How can a small protein hold on to a largely helical surface where oily side chains, which favor burial, lie among polar and charged ones that are comfortable in water? That is the problem posed by this site on an Asn/Gln amidotransferase domain-containing protein from Chloroflexota.

The target sequence, which may be a single domain of the protein: MERFVEIGKAHNLSKSEIAKLGSNWLLGESSRIINASNIDFTDFALRVSPERLARLTDLLVKGSITGTTAKPVLEEMYRTGQGAEDIINRQGLSQISDQEALEAEVVAVISSNHKAVADYKAGKTEALKFLVGQVMRATKGRANPGLVSELLKGKLEGQ

The starting design, a 93-residue minibinder: SKMFNNAMNELRKIAKEFEKNLDDVKVLKKLIKKLEKIYKKFSNKLKALEKALKKDPGSKKLQKQILEVQYIMKFARAIKQAVERVKVMTENS

In silico complex, binder last:
Amino acid sequence: MERFVEIGKAHNLSKSEIAKLGSNWLLGESSRIINASNIDFTDFALRVSPERLARLTDLLVKGSITGTTAKPVLEEMYRTGQGAEDIINRQGLSQISDQEALEAEVVAVISSNHKAVADYKAGKTEALKFLVGQVMRATKGRANPGLVSELLKGKLEGQ
Amino acid sequence: SKMFNNAMNELRKIAKEFEKNLDDVKVLKKLIKKLEKIYKKFSNKLKALEKALKKDPGSKKLQKQILEVQYIMKFARAIKQAVERVKVMTENS
Repeated sequence: MERFVEIGKAHNLSKSEIAKLGSNWLLGESSRIINASNIDFTDFALRVSPERLARLTDLLVKGSITGTTAKPVLEEMYRTGQGAEDIINRQGLSQISDQEALEAEVVAVISSNHKAVADYKAGKTEALKFLVGQVMRATKGRANPGLVSELLKGKLEGQ
Repeated sequence: SKMFNNAMNELRKIAKEFEKNLDDVKVLKKLIKKLEKIYKKFSNKLKALEKALKKDPGSKKLQKQILEVQYIMKFARAIKQAVERVKVMTENS
């Protein structure tokens, strides 16, 4: 059994999600922090070691944390010099694994966004992205967007 | 540095090609080999830098270059792991 796949109730990421995490997260978010902080790369690297960044990336790829949640974790790693797991545990940022809790949030968003729901049922498939965004806000970025999308589709399409 | 920027640009190109070719096992295998070559190249450079640092342990320039090389290697490994995972998914679909 592979050791990296056990923990955190990892959910299946799509091929597109895996590729975007590998490219956008690793190469983009480090650059964004460096540019926003107007710092040298060496200063970033002293606070976020290559091994710690690799560890955060491993957690993302496993699905133990969402990409939305991983951004503030990386910022905190930079600010404090702490490891990703310490920050995640202390701030309760693990991906939501309780299916019942996630479904409850999805139902609440459906109930609160009648126009977008009506638009989606009328064939305006762009409305789904808006509803996913609402669930992501309600879960503070802890939900997997792909799973949210699937749950929304299931609830709205009715089989 | 110029070395770091050049390596990161190469990794960005590989990642872009990866995103465009999620269903093409032949391309994914080629990208894995490119990432292995990058990793090996910088692993060899890391060994040379570590030897140089032993001769000049206080050199901030060498310490900086070592950090840059270590980051390049970790990025290459992480992207390779992602490509490998997608390749397996594509082979099984």

Every structure and outcome here is a computed prediction, and no binding has been measured. Each round makes one mutation in the best design so far and is judged against that design.

What happens on changing the binder's phenylalanine 4 to methionine? The ring sits in helix 1 and rests against the target's Phe41.

The mutant is predicted to bind more tightly and becomes the best design so far. Met4 still meets Phe41, while the binder's Phe75, Ile79 and Arg85 gain contacts with the target's Phe41, Leu27 and Gly8, respectively. A flexible side chain may let helix 3 settle more closely onto the target.

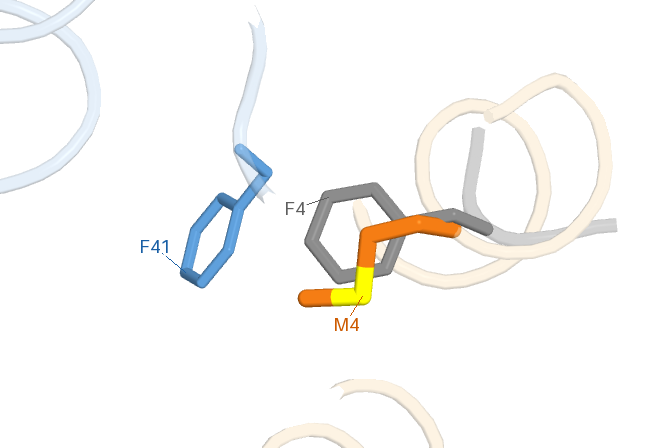
Phenylalanine 4 to methionine beside the target's Phe41, with the old side chain in gray, the new one in orange and the target in blue. Here and below, any dashes link polar atoms that lie close in one sampled model; the description keeps to bonds found in a majority of the models.

Also in helix 1, Leu11 touches the target's Leu27. What follows from mutating leucine 11 to phenylalanine?

Predicted binding is essentially unchanged, so leucine stays. The ring reaches the same Leu27, but the binder's Arg12 stops packing there, suggesting that the extra bulk merely redistributes contact around one target residue.

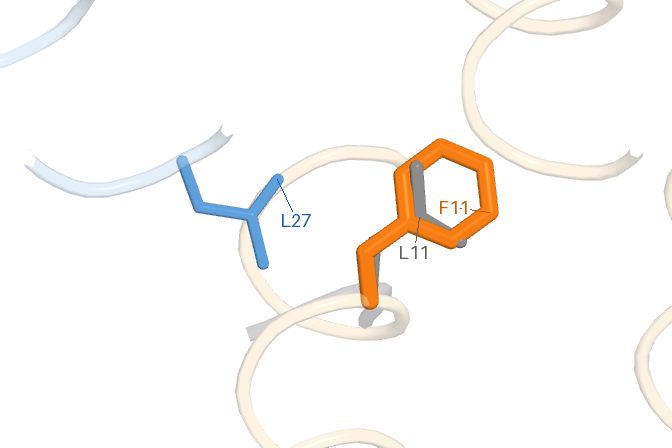
Leucine 11 to phenylalanine, with the target's Leu27.

The neighboring Arg12 lies against the target's Leu27 and hydrogen-bonds to its Ser31. How does the design respond to changing arginine 12 to valine?

It is expected to be a weaker binder, and the mutation is dropped. Valine keeps the Leu27 contact, but its short hydrocarbon side chain cannot bond to Ser31, which probably accounts for the setback.

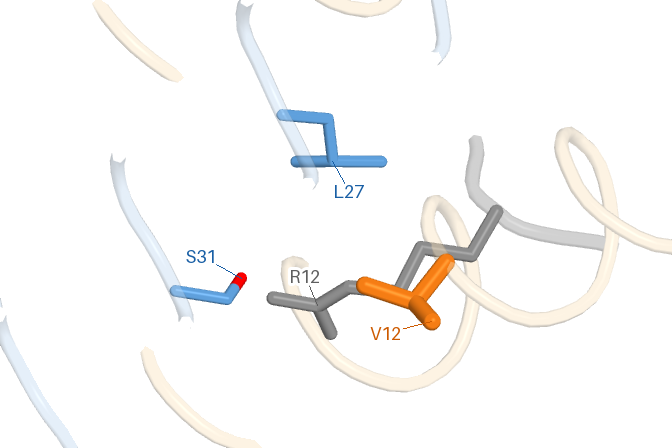
Arginine 12 to valine, with the target's Leu27 and Ser31.

In the binder's helix 3, Ile79 also contacts the target's Leu27. What is the effect of changing isoleucine 79 to histidine?

This variant comes out behind in the prediction and is set aside. His79 meets the target's Ser23 in place of Leu27, and the binder's Arg12 loses its packing on that leucine too. The more polar ring is likely a poor cover for this oily patch.

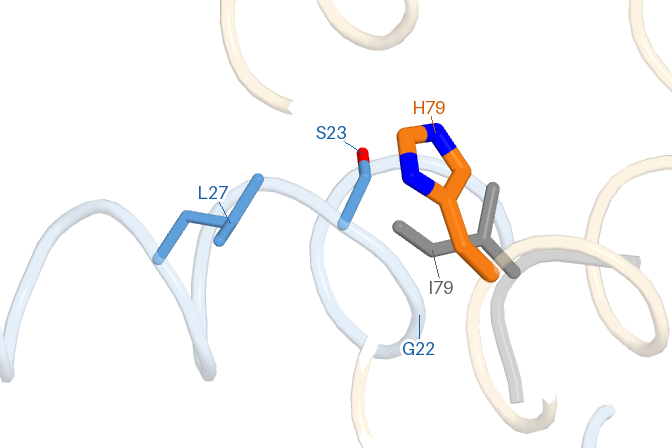
Isoleucine 79 to histidine, with the target's Gly22, Ser23 and Leu27.

A turn farther along helix 3, Ala82 touches the target's Ile7. What does mutating alanine 82 to leucine do?

The change is predicted to diminish binding, so this round leaves alanine in place. Leucine reaches the target's Ile18 and Leu21, and the binder's Gln81 picks up the target's Val5. However, the binder's Leu67 and Arg85 part from the target's Pro50 and Gly8, respectively. In this design, making room for leucine may disturb the fit elsewhere along the helix.

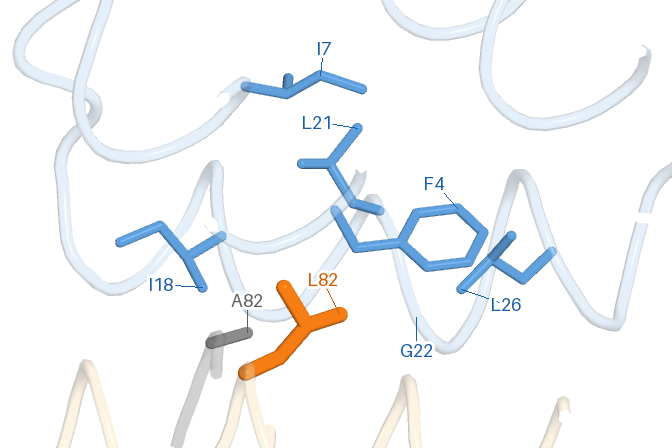
Alanine 82 to leucine, with target residues including Ile7, Ile18 and Leu21.

Back in helix 1, Phe18 rests on the target's Ala19. How does changing phenylalanine 18 to tyrosine turn out?

The mutant is predicted to bind more weakly and is not kept. Tyrosine touches the same alanine, so the contacts do not explain the result. One possibility is that the added hydroxyl loses some access to water without finding a partner.

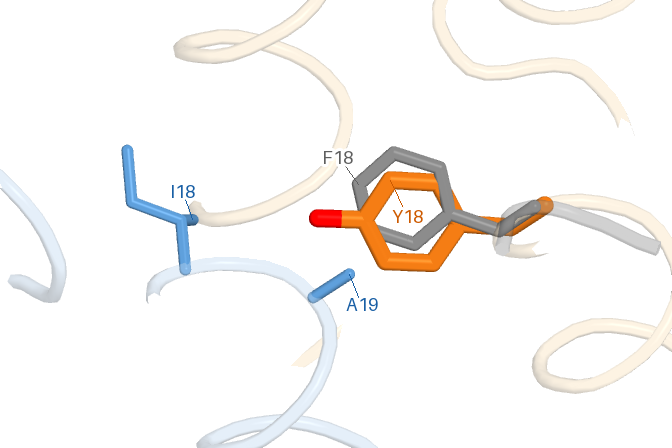
Phenylalanine 18 to tyrosine, with the target's Ile18 and Ala19.

Leu67, in helix 3, nestles against the target's Ala45, Leu46 and Pro50. What comes of changing leucine 67 to lysine?

The result is expected to be a far weaker binder, and leucine is retained. Of those partners, lysine keeps only Leu46. Hydrogen bonds also vanish between the binder's Glu68 and the target's Thr42, and between the binder's Tyr71 and the target's Ser49 backbone. A charge on this nonpolar patch is probably costly, and it seems to unsettle nearby residues as well.

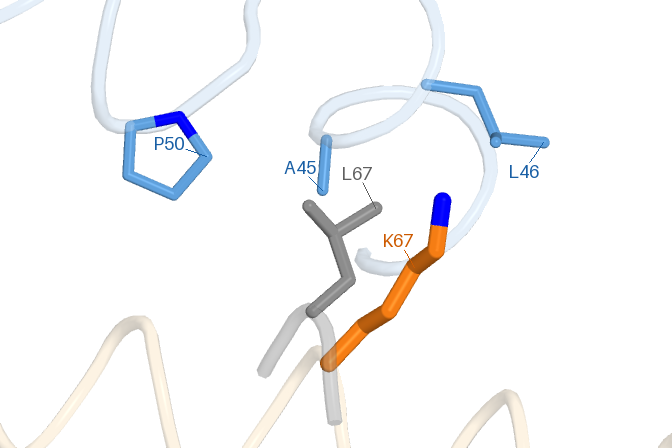
Leucine 67 to lysine, with the target's Ala45, Leu46 and Pro50.

Next door, the binder's Glu68 hydrogen-bonds to the target's Thr42. What should we expect from glutamate 68 to isoleucine?

The two designs come out about level in the prediction, and glutamate remains. Isoleucine gives up the hydrogen bond and leans on the target's Phe41 and Thr42, apparently exchanging a polar interaction for packing of similar worth.

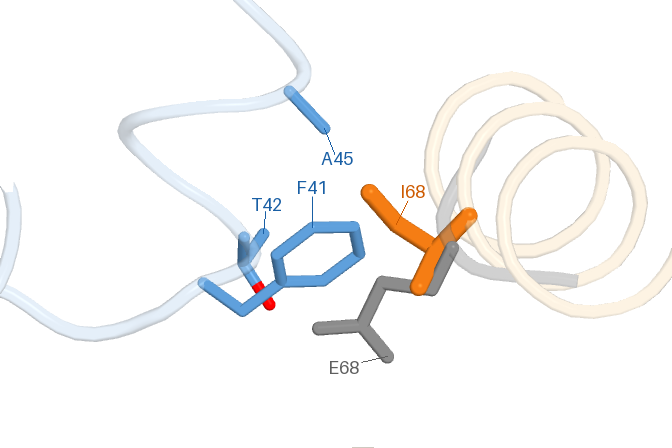
Glutamate 68 to isoleucine, with the target's Phe41, Thr42 and Ala45.

Ala78 lies within the binder's helix 3 and contacts the target's Phe4. How does alanine 78 to proline fare?

It comes out behind in the prediction and is discarded. Proline only grazes the target's Gly22. Although the binder's Lys74 gains a salt bridge to the target's Glu51, the binder's Arg12, Leu67 and Tyr71 all lose interactions. Proline lacks the backbone NH that a helix uses for hydrogen bonding, so a distortion of helix 3 is a plausible cause.

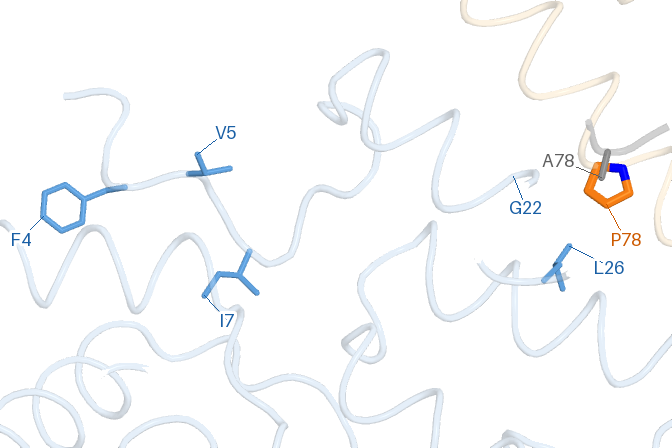
Alanine 78 to proline, with target residues including Phe4, Gly22 and Leu26.

On the same helix, Lys74 lies against the target's Phe4 and Pro50. What happens with lysine 74 to valine?

This mutation is predicted to boost binding and is carried forward. Val74 contacts the target's Pro50, Leu53 and Ala54. Nearby, the binder's Glu68, Gln70 and Tyr71 gain packing, although the hydrogen bonds to the target's Thr42 and Ser49 backbone are lost. A compact hydrocarbon probably suits this nonpolar spot better than a long, charged side chain does.

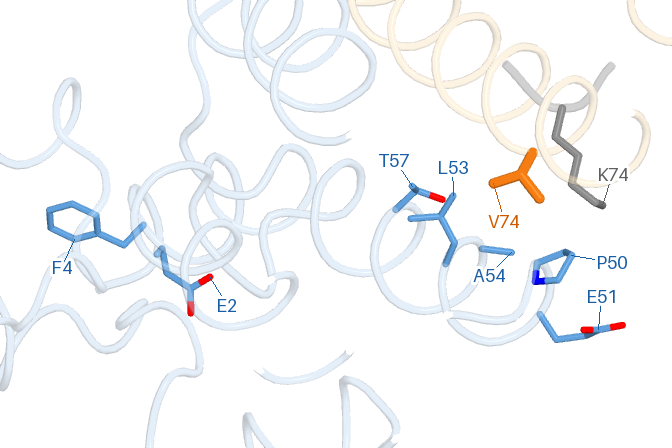
Lysine 74 to valine, with target residues including Phe4, Pro50, Leu53 and Ala54.

With Val74 in place, the binder's Ala82 only brushes the target's Ile18 and Val61. What does alanine 82 to leucine do in this setting?

Here the mutant is expected to be a stronger binder, and it becomes the best design so far. Leu82 fits against the target's Ile18, Leu21 and Val61, and the binder's Arg12 adds a hydrogen bond to the target's Leu27 backbone. The two designs that receive this mutation differ only at position 74, so valine may seat helix 3 in a way that leaves room for leucine. The value of a side chain can depend on a residue two turns away.

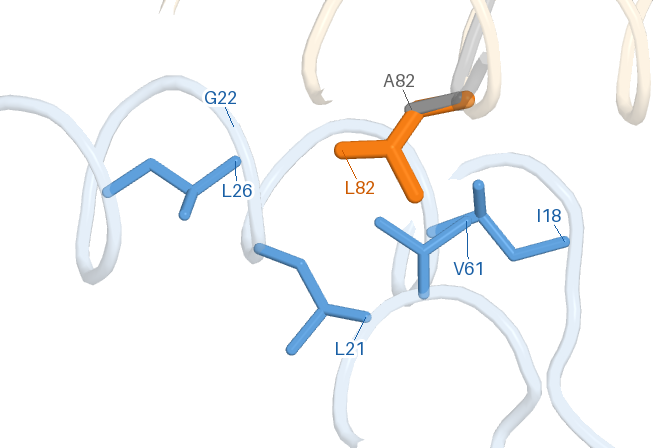
Alanine 82 to leucine, with target residues including Ile18, Leu21 and Val61.

Tyr71 of helix 3 sits among the target's Phe41, Phe44, Ala45, Pro50 and Leu53, and hydrogen-bonds to its Val48 backbone. What follows from tyrosine 71 to methionine?

Weaker binding is predicted, so tyrosine stays. Methionine reaches most of the same pocket but misses Phe41 and the backbone bond. New contacts elsewhere, including those from the binder's Lys64 and Glu68 to the target's Thr42, apparently cannot make up for the broad ring and its hydroxyl.

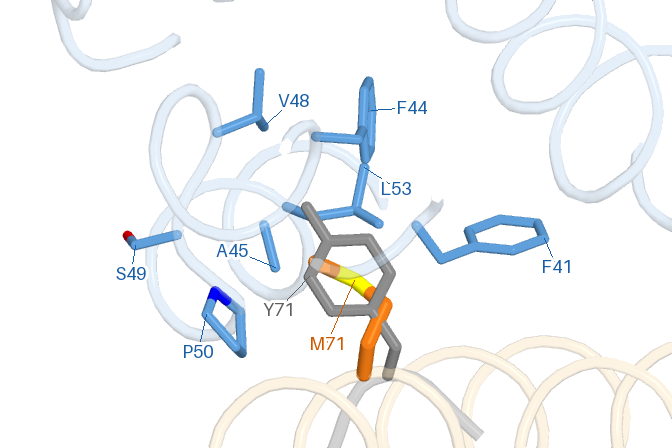
Tyrosine 71 to methionine, with target residues including Phe41, Phe44, Val48 and Leu53.

The binder's Glu68 now rests on the target's Phe41. How does the design take glutamate 68 to methionine?

The prediction shows no real difference, and the mutation is not adopted. Met68 touches the same ring. The binder's Tyr71, Val74 and Phe75 gain packing while its Arg12 loses the bond to the target's backbone, changes that may offset each other. As with isoleucine, an oily side chain here brings no evident advantage.

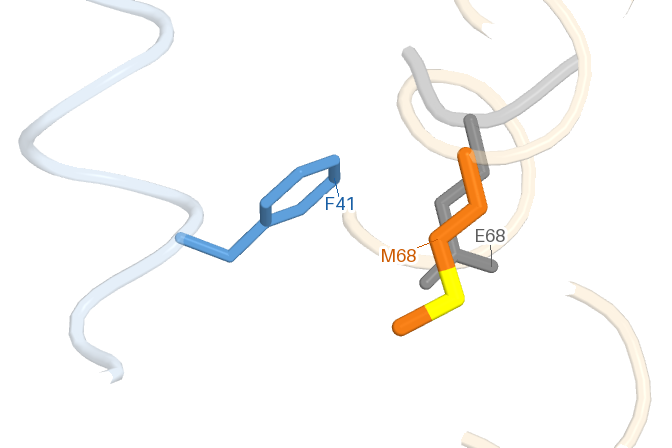
Glutamate 68 to methionine, with the target's Phe41.

In the loop after helix 1, Asp23 forms a salt bridge with the target's Lys15. What is the effect of aspartate 23 to glutamate?

Binding is expected to stay about the same, and aspartate is kept. The longer side chain preserves the salt bridge and adds packing against Lys15. The charge pairing is probably the main contribution, and either acid supplies it.

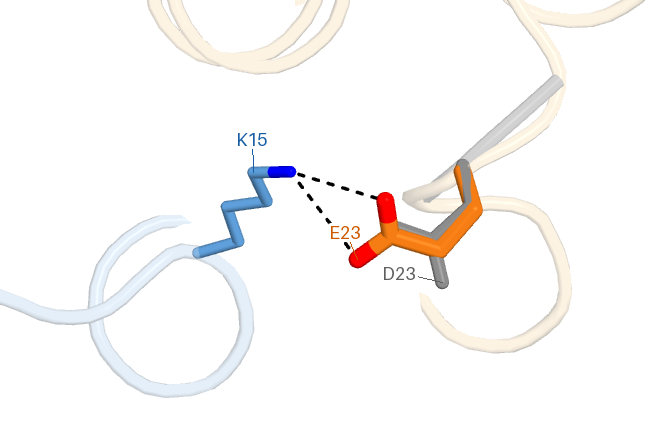
Aspartate 23 to glutamate, with the target's Lys15.

Met8, in helix 1, makes only glancing contact with the target's Leu27 and Ser31. What comes of methionine 8 to phenylalanine?

Neither design comes out clearly ahead in the prediction, so methionine remains. The ring does settle onto Leu27, but other binder residues already cover that leucine, perhaps leaving little to gain.

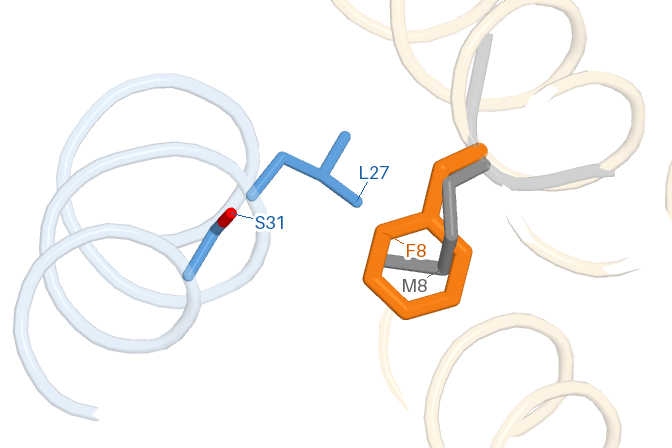
Methionine 8 to phenylalanine, with the target's Leu27 and Ser31.

In helix 3, Ile79 still contacts the target's Leu27. How does isoleucine 79 to phenylalanine turn out?

Predicted binding holds roughly steady, and isoleucine is retained. Phe79 lies against the target's Gly22 and Leu26 instead, while the binder's Arg12 loses its hydrogen bonds to the target's Leu27 backbone and Ser31. The new packing may balance those losses. Taken with the histidine result, this suggests that nonpolar character matters more here than exact shape.

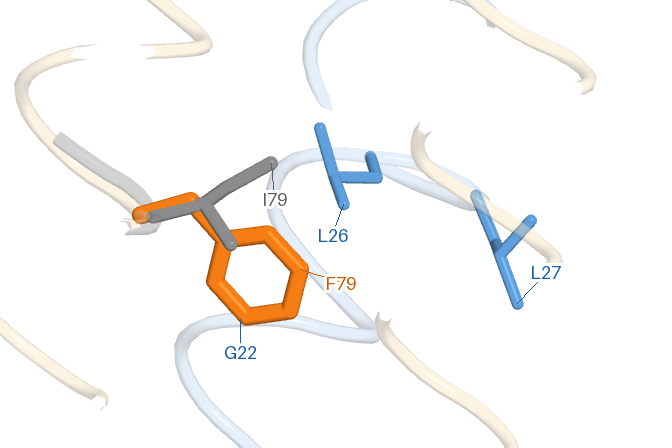
Isoleucine 79 to phenylalanine, with the target's Gly22, Leu26 and Leu27.

The best design overall combines phenylalanine 4 to methionine, lysine 74 to valine and alanine 82 to leucine. It comes out far ahead of the start in the prediction, and its interface is modelled with confidence.

Its sequence: SKMMNNAMNELRKIAKEFEKNLDDVKVLKKLIKKLEKIYKKFSNKLKALEKALKKDPGSKKLQKQILEVQYIMVFARAIKQLVERVKVMTENS

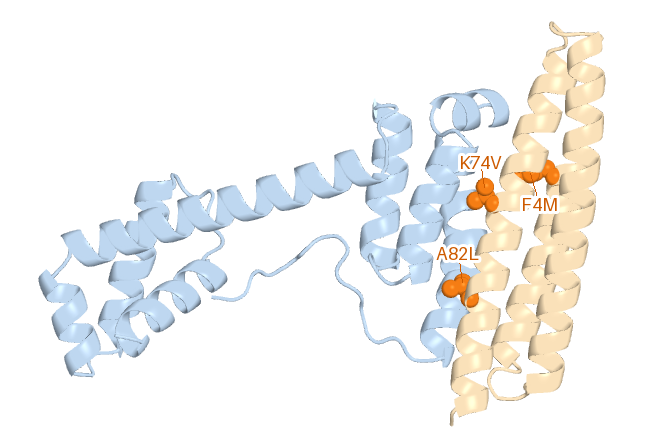
The whole final complex, with the target in pale blue, the binder in pale orange and the side chains that differ from the start as orange spheres.

What, then, does this target want from a binder? The predictions favor a largely nonpolar face on helix 3. Leu67 covers the target's Ala45 and Pro50, Tyr71 supplies both a ring for the neighboring pocket and a hydrogen bond to the target's Val48 backbone, and compact Val74 meets the target's Leu53 and Ala54. Position 79 accepts isoleucine or phenylalanine. Leu82, against the target's Ile18, Leu21 and Val61, is favored with valine at 74 but not with lysine there. The binder's Phe75 also lies in this face, though no round tests it.

On the binder's helix 1, the predictions prefer flexible methionine at 4, phenylalanine at 18, and an arginine at 12 that can reach the target's Ser31. Either acid at loop position 23 pairs with the target's Lys15. Larger or oilier side chains tried at binder positions 8, 11 and 68 bring no predicted gain, so added contact alone is a poor guide. The changes to avoid in the binder, by these predictions, are a positive charge at 67, a proline within the helix at 78, more polar rings at 18 and 79, and replacements at 12 or 71 whose side chains cannot make those residues' hydrogen bonds.